Designing a nanobody against an Orbiliaceae metalloproteinase

The target is an extracellular metalloproteinase from Orbiliaceae, possibly a single domain of it: MSFSWRINVTVVNNSESDMHYENCSPQVMHHDDPPTVPKGSKKTFIVSFSGADVGDHYIQYSHSGESVRLYFQSKRSTNSPITTNDPENDRRIRSSSNSGPGVYDRSVEYHVAEGLHKG

The starting nanobody, numbered sequentially along its chain: EVQLVESGGGVVQPGGSLRLSCVASRIITDISSFAWYRQTPGNQRDWLATIGYGDRTNYADSVKGRFTVSRDNAKNTVYLQMNSLRPEDTALYYCRDNDGLYWGQGTLVTVSS

The two are predicted to dock like this:
């Protein structure tokens, strides 16, 4: 009930504009706002959410005059409790998460390219 | 659908001040996220400021110390106070609802002698 998932989030900005943090889904918690990710750079930061909340979550950034949502799921699983997903089928994003037996670090990584959400 | 209506733009001399308003057609709460952008012809919209959860704010370096974003949730309104205006601040200024992903139509600010 009171425990939190703590996740290392890495955002790799391969687009032509800085990515500025906008918002996140309501159950994602952070002490400080996620950092701006300058073009051509990457940043790693930590977010958390209640361990009771199984479902879809996102962190949202600006992206070249639009927005991009970086999705992940929390699951009731000892092997892959946190995984990335792509419910919007966003071709600008490639994502990954760590998983498997003996993996205790929870991390998600997003590589964000230049382009349009639907193109 | 959310509509955003910016107002308060106009012509001012360098060193002057303006306050822009953005009235949203939805209820604004403490978790809402809004931003201000500006655009000159032939260029991308440039991010200026964001106000989000708990009235946390962030600013582009080019406006930090001169511009202040704020909001009045009771009036469903987001503000941009612009001080010490420069000719380079001449642009069409847009409000953005980061939650609903909507843009306003923009309000023109001209800074000229």
């Amino acid at each position: 009930m009171s425990f939190s998932w703590r996740i290392n989030v890495t955002v790799v900005n391969n687009s032509e504009s800085d990515m500025h943090y906008e918002n996140c889904s309501p159950q994602v918690m952070h002490h400080d706002d996620p950092p701006t990710v300058p073009k051509g750079s990457k940043k790693t930061f930590i977010v958390s959410f209640s361990g009771a909340d199984v479902g879809d979550h996102y962190i949202q950034y600006s992206h070249s005059g639009e927005s991009v949502r970086l999705y992940f799921q929390s699951k009731r699983s000892t092997n892959s409790p946190i995984t990335t997903n792509d419910p919007e089928n966003d071709r600008r994003i490639r994502s990954s998460s760590n998983s498997g037996p003996g993996v205790y670090d929870r991390s998600v990584e997003y590589h964000v390219a230049e382009g349009l959400h639907k193109g | 659908e959310v509509q955003l209506v910016e107002s308060g733009g106009g012509v001012v001399q360098p060193g002057g001040s303006l306050r822009l308003s953005c009235v949203a057609s939805r209820i604004i709460t403490d978790i809402s996220s809004f931003a201000w952008y500006r655009q000159t012809p032939g260029n991308q919209r440039d991010w200026l400021a964001t106000i989000g959860y708990g009235d946390r704010t962030n600013y582009a370096d080019s406006v930090k110390g001169r511009f202040t974003v704020s909001r009045d949730n009771a009036k469903n309104t987001v503000y941009l106070q612009m001080n010490s205006l420069r000719p380079e601040d001449t642009a069409l200024y847009y409000c953005r609802d980061n939650d609903g992903l909507y843009w306003g139509q923009g309000t023109l600010v001209t800074v000229s002698s």

Every structure and binding outcome here is predicted by computation, and none is measured.

Q: What happens when the binder takes tyrosine in place of both Arg56 (CDR2) and Arg96 (CDR3), and glutamine in place of Asn98 (CDR3)?

A: Predicted binding is sharply reduced, and no reliable pose emerges. In the starting design, Arg56 forms a salt bridge with target Asp33 and hydrogen-bonds to the backbone of target His31. Arg96 hydrogen-bonds to target Ser67, while Asn98 rests against target Glu22. Losing two positive charges near acidic residues is a plausible cause.

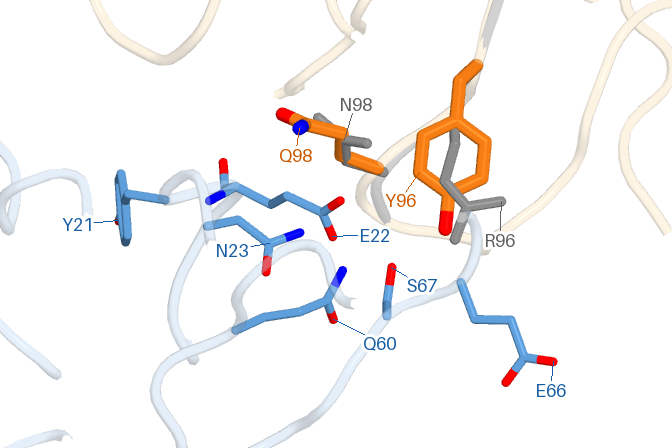
Gln98 and Tyr96 overlaid on the earlier pose near target Glu22, Asn23 and Ser67, with old side chains gray, new ones orange and target residues blue. Each close-up shows one of several predicted models, with close polar atoms joined by dashes; the text goes by what most predictions agree on, which may be fewer bonds.

Q: How about aspartate in place of Ser33 (CDR1), asparagine in place of Arg96 and glutamate in place of Asn98?

A: These are expected to hurt badly, leaving the placement uncertain. Binder Ser33 hydrogen-bonds to the backbone of target Glu22, and Asn98 touches the same residue. Two new carboxylates there would probably be repelled.

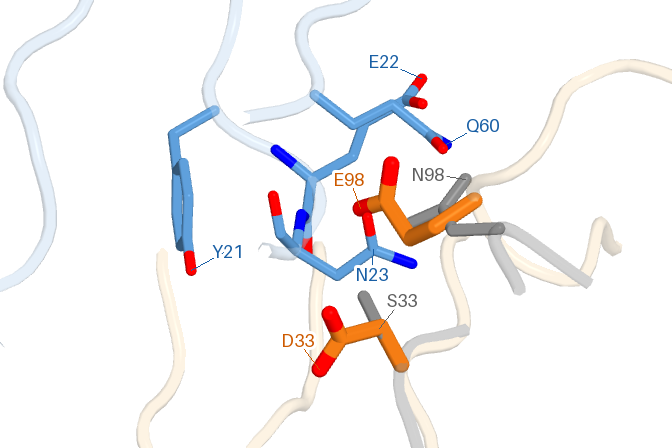
Glu98 and Asp33 overlaid on the earlier pose beside target Glu22 and Asn23.

Q: Suppose the design has tyrosine in place of Ser33, threonine in place of Arg96 and methionine in place of Asp99 (CDR3)?

A: Predicted binding falls steeply, with no dependable docking. Binder Asp99 hydrogen-bonds to target Asn23, a role methionine fills poorly. Tyrosine is far bulkier than serine and threonine lacks arginine's reach, so any of the three could be responsible.

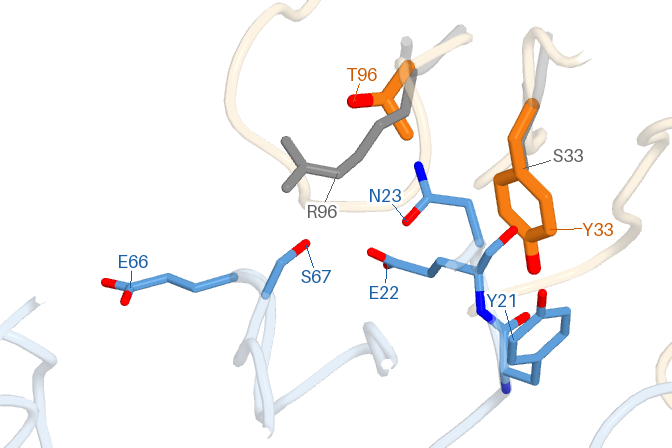
Tyr33 and Thr96 overlaid on the earlier pose near target Glu22 and Ser67.

Q: What of asparagine in place of both Ser33 and Arg56, with serine in place of Asn98?

A: The set is expected to hurt greatly, and the complex is unresolved. All three replacements are polar, but hydrogen bonds also depend on length and direction. Asn56, short and neutral, cannot reproduce the salt bridge to target Asp33.

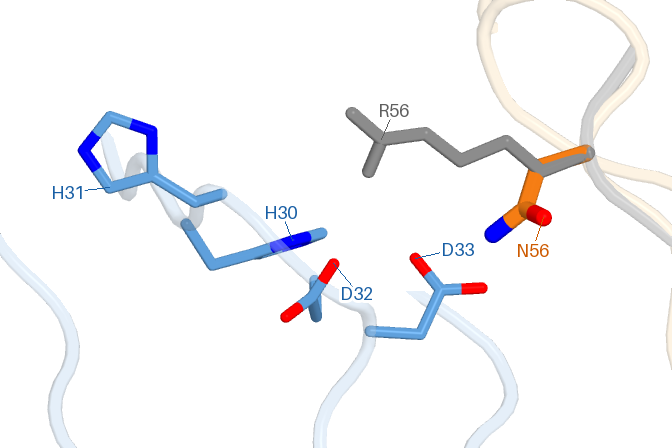
Asn56 overlaid on the earlier pose beside target His31 and Asp33.

Q: What follows from lysine in place of Ile31 (CDR1), with tyrosine in place of Gly100 and glutamine in place of Leu101 (both CDR3)?

A: Predicted binding is improved, and this design becomes the incumbent, the best so far and the base for further substitutions. Leu101 only grazed target Gln60 and Ser67, whereas Gln101 settles against Ser67, perhaps suiting that polar surface better. Positions 31 and 100 make no lasting contact before or after.

Elsewhere, binder Arg96 gains a salt bridge to target Glu22 and binder Asn58 a hydrogen bond to target Asp33, while Asn98 loses its backbone bond to target Asn23. No single substitution can be credited.

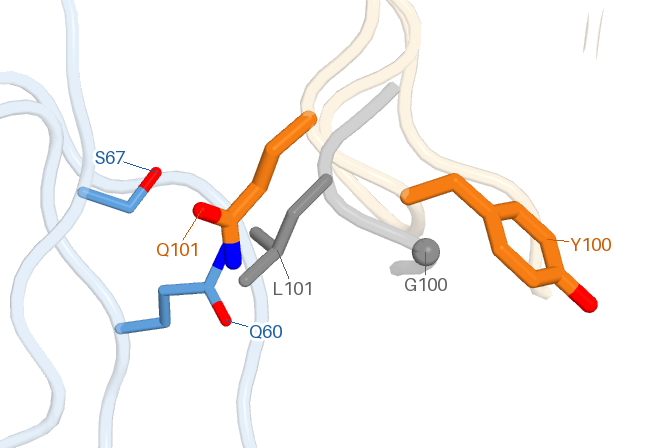
Gln101 and Tyr100 shown with target Gln60 and Ser67.

Q: How does the incumbent fare with phenylalanine in place of Arg56, lysine in place of Arg96 and isoleucine in place of Asn98?

A: Far worse in predicted binding, without a trustworthy pose. Arg56 now hydrogen-bonds to target His30 as well as His31 and pairs with Asp33, and phenylalanine's side chain can do none of this. Isoleucine removes an amide beside target Glu22. Lysine at least keeps the charge at 96.

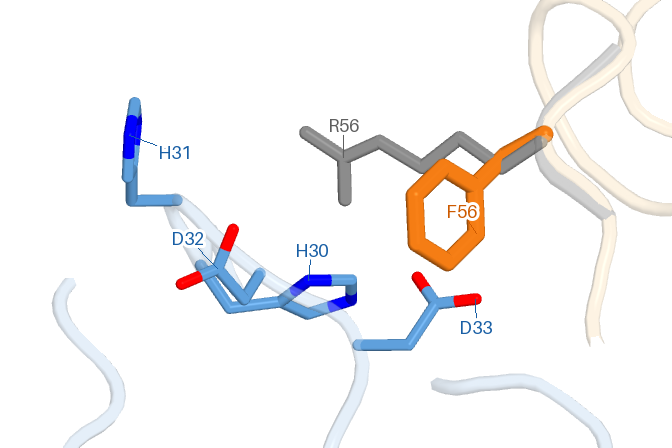
Phe56 overlaid on the earlier pose near target His30, His31 and Asp33.

Q: And alanine in place of Ser33, valine in place of Thr50 (CDR2) and serine in place of Asp99?

A: Modest as they look, these are expected to hurt severely, and no clear binding mode remains. Alanine lacks the hydroxyl with which Ser33 can bond to the backbone of target Glu22, and Ser99 may fall short of target Asn23. Thr50 had only brushed target Tyr21.

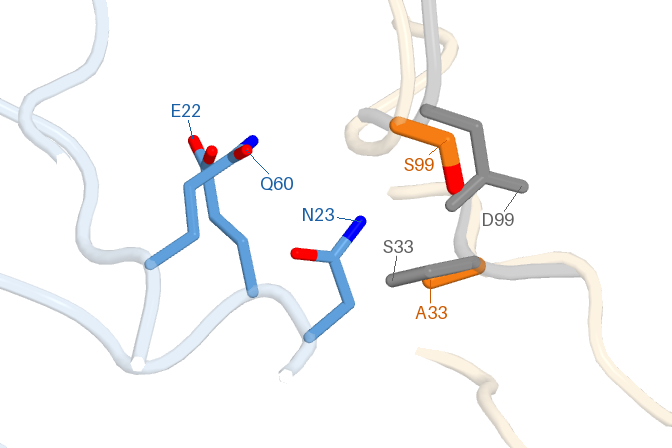
Ser99 and Ala33 overlaid on the earlier pose by target Glu22 and Asn23.

Q: What comes of valine in place of Arg56, serine in place of Asp99 and tyrosine in place of Gln101?

A: Predicted binding is heavily reduced, and the nanobody finds no convincing position. Valine gives up the charge that pairs with target Asp33. The hydrogen bond to target Asn23 and the packing on target Ser67 are also put at risk, so the blame cannot be divided.

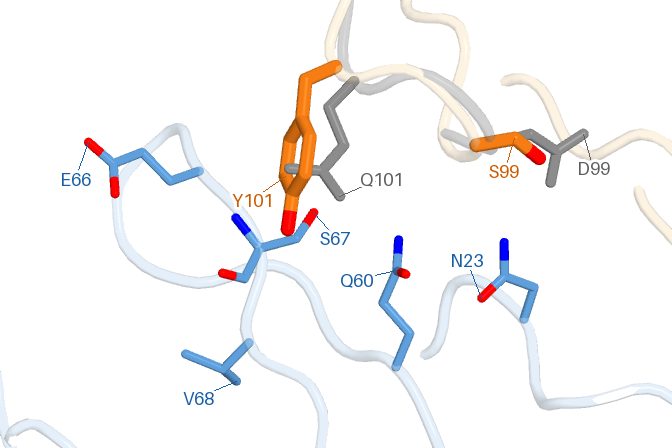
Tyr101 and Ser99 overlaid on the earlier pose near target Asn23, Gln60 and Ser67.

Q: Where do glutamine in place of Arg56, lysine in place of Arg96 and aspartate in place of Asn98 lead?

A: To a large drop in predicted binding and an unsettled pose. Glutamine can hydrogen-bond but offers target Asp33 no positive charge. Aspartate keeps asparagine's shape while setting a negative charge against target Glu22. Both changes probably worsen the electrostatic match.

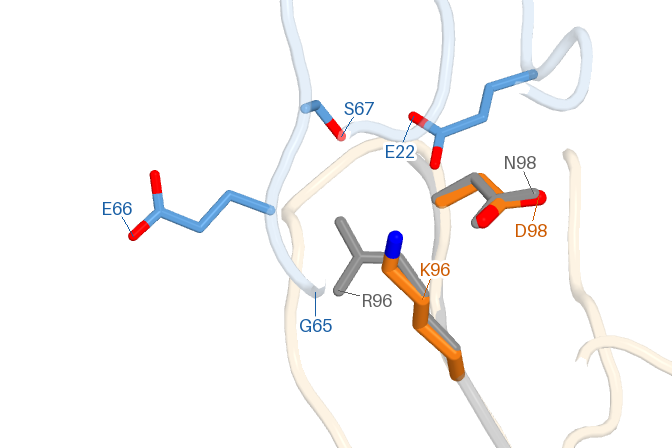
Asp98 and Lys96 overlaid on the earlier pose near target Glu22 and Ser67.

Q: What does asparagine in place of Thr50 do?

A: It is expected to help, and Asn50 is carried into the new incumbent. Like threonine, it makes only glancing contact with target Tyr21, but binder Arg56 now also packs against target Asp33. The benefit may be an indirect adjustment of CDR2, since the contacts at 50 itself do not explain it.

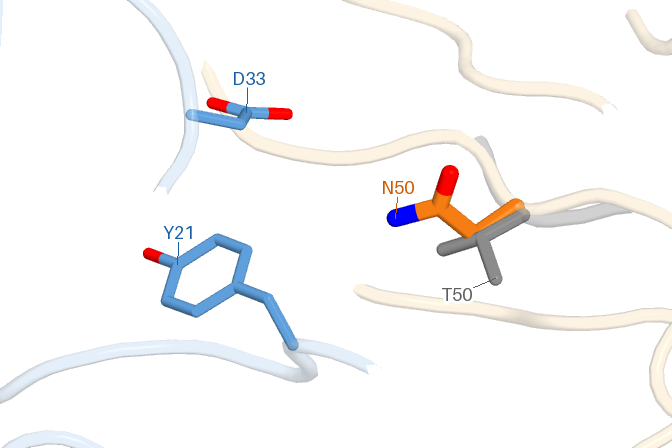
Asn50 shown with target Tyr21 and Asp33.

Q: Now consider threonine in place of Asn50, proline in place of Gly52 (CDR2) and glycine in place of Gln101. What happens?

A: Predicted binding is much reduced, with no credible pose. Thr50 undoes the previous gain, and glycine removes the side chain lying against target Ser67. Gly52 has no persistent target contact, but proline restricts the backbone and could distort the loop that carries Arg56.

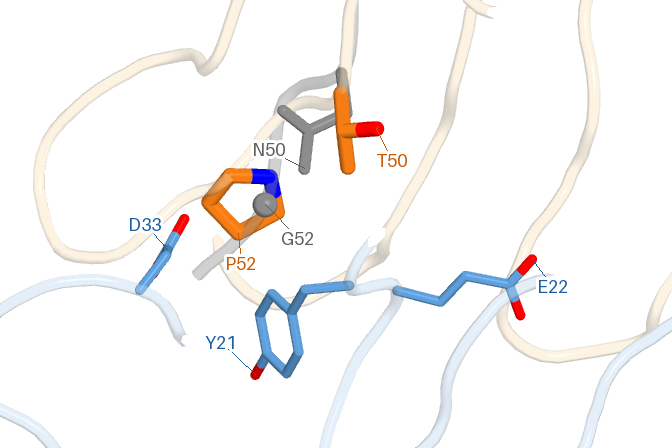
Thr50 and Pro52 overlaid on the earlier pose near target Tyr21 and Asp33.

Q: What about tyrosine in place of Ser33, threonine in place of Asn50 and serine in place of Asp99?

A: A large loss of binding is predicted, and the docking is in doubt. Earlier incumbents docked with Thr50, so suspicion falls on the other two, which put at risk the hydrogen bonds to target Glu22 and Asn23.

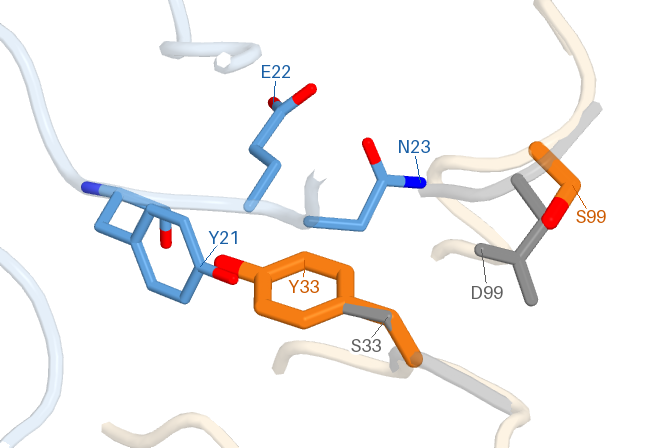
Tyr33 and Ser99 overlaid on the earlier pose beside target Glu22 and Asn23.

Q: How does a design do with aspartate in place of both Ser33 and Asn98, and lysine in place of Arg96?

A: The combination is expected to hurt a great deal, and yields no firm pose. All three binder positions contact target Glu22. Lysine could preserve the salt bridge, but two added acids would probably outweigh that attraction.

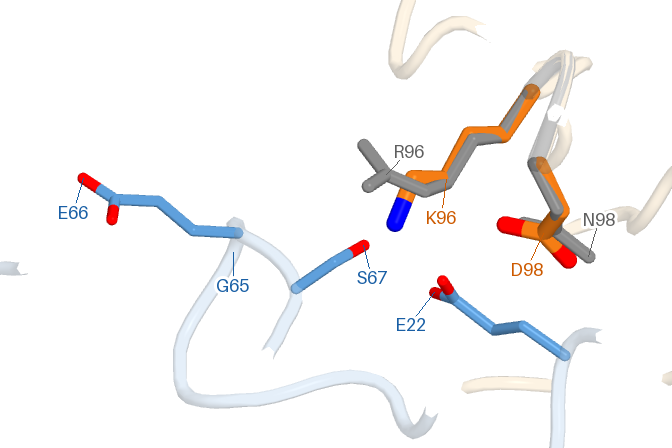
Asp98 and Lys96 overlaid on the earlier pose with target Glu22, Glu66 and Ser67.

Q: What results from phenylalanine in place of Asn58 (CDR2), leucine in place of Asn98 and glutamate in place of Gln101?

A: Predicted binding drops far below the incumbent's, and the arrangement is unclear. Phenylalanine cannot keep Asn58's hydrogen bond to target Asp33, and leucine puts hydrocarbon against target Glu22. Glu101 adds negative charge facing an already acidic surface. Each may contribute.

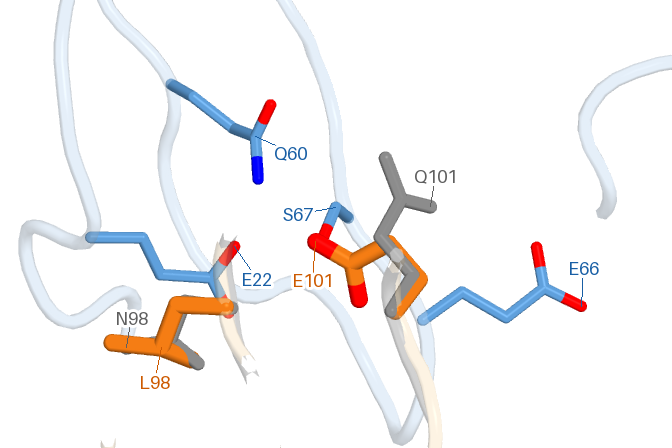
Leu98 and Glu101 overlaid on the earlier pose near target Glu22, Gln60 and Ser67.

Q: What is the effect of glutamate in place of Ser33?

A: On its own it is expected to hurt severely, leaving no reliable pose. Glutamate is longer than serine and brings a like charge toward target Glu22. Since every replacement tried here, even alanine, appears in a much poorer design, the likeliest reading is that this spot needs a small hydroxyl to meet the target backbone.

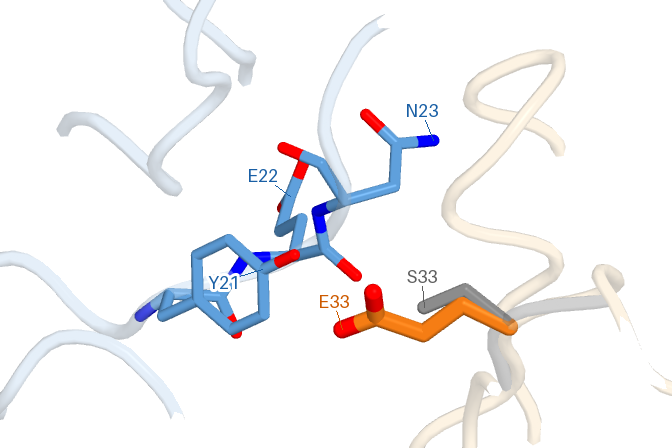
Glu33 overlaid on the earlier pose beside target Tyr21, Glu22 and Asn23.

Q: What happens with serine in place of Asn58, lysine in place of Arg96 and arginine in place of Gln101?

A: Predicted binding is improved, and all three enter the incumbent. Arg101 packs against target Gln60 and Arg69 and forms a salt bridge with Glu88, which may offset the nearby like charge of Arg69. Lys96 keeps the bridge to target Glu22 but not the bond to Ser67. Ser58 gives up the bond to target Asp33 and just skims Tyr21.

The pose also shifts. Binder Tyr37 gains a hydrogen bond to target Glu22 and packs on Gly65, and binder Ser33 now touches target Asn23. Binder Gln44 loses its bond to target Ser17, Arg56 its bond to the backbone of target His30, and Trp103 its packing on target Gly65. The gain belongs to the set, though it suggests that the earlier Lys96 designs suffered from their other substitutions.

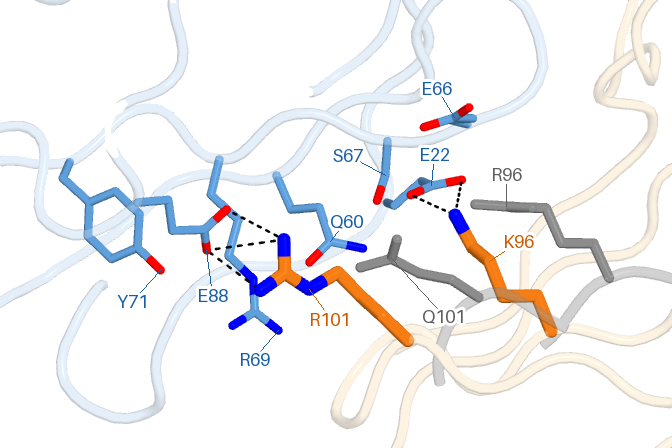
Arg101 and Lys96 shown with target Glu22, Gln60, Arg69 and Glu88.

This design is the best overall, with a confidently modelled interface and predicted binding far better than the start. It carries Lys31, Asn50, Ser58, Lys96, Tyr100 and Arg101: EVQLVESGGGVVQPGGSLRLSCVASRIITDKSSFAWYRQTPGNQRDWLANIGYGDRTSYADSVKGRFTVSRDNAKNTVYLQMNSLRPEDTALYYCKDNDYRYWGQGTLVTVSS

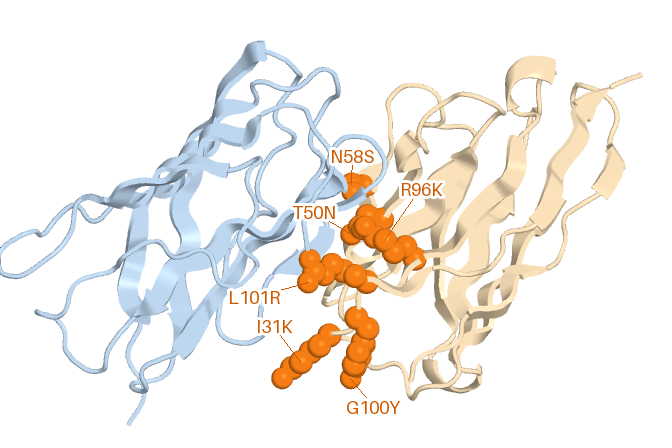
The final complex, with the target pale blue, the binder pale orange and side chains that differ from the start as orange spheres.

What does this target want from a binder? The predictions favor positive side chains facing its acids: Arg56 for target Asp33, lysine or arginine at 96 for target Glu22, and Arg101 for target Glu88. Around target Glu22 and Asn23 they favor compact polar residues, namely Ser33, Asn50, Asn98 and Asp99. In the final model, Asn50 bonds to the backbone of target Glu22, and the binder's backbone at 98 and 99 bonds to target Arg69. The framework contributes too, with Tyr37 reaching target Glu22 and Trp47 lying against target His20 and Ser62.

The predictions argue against acids at binder positions 33 and 98, removing the charge at 56 or 96, and swapping polar contacts for hydrophobic ones. Most of these warnings rest on combined substitutions, and only glutamate at 33 is shown to be harmful in the models by itself. Every predicted gain leaves Ser33, Arg56, Asn98 and Asp99 intact and adjusts the positions around them.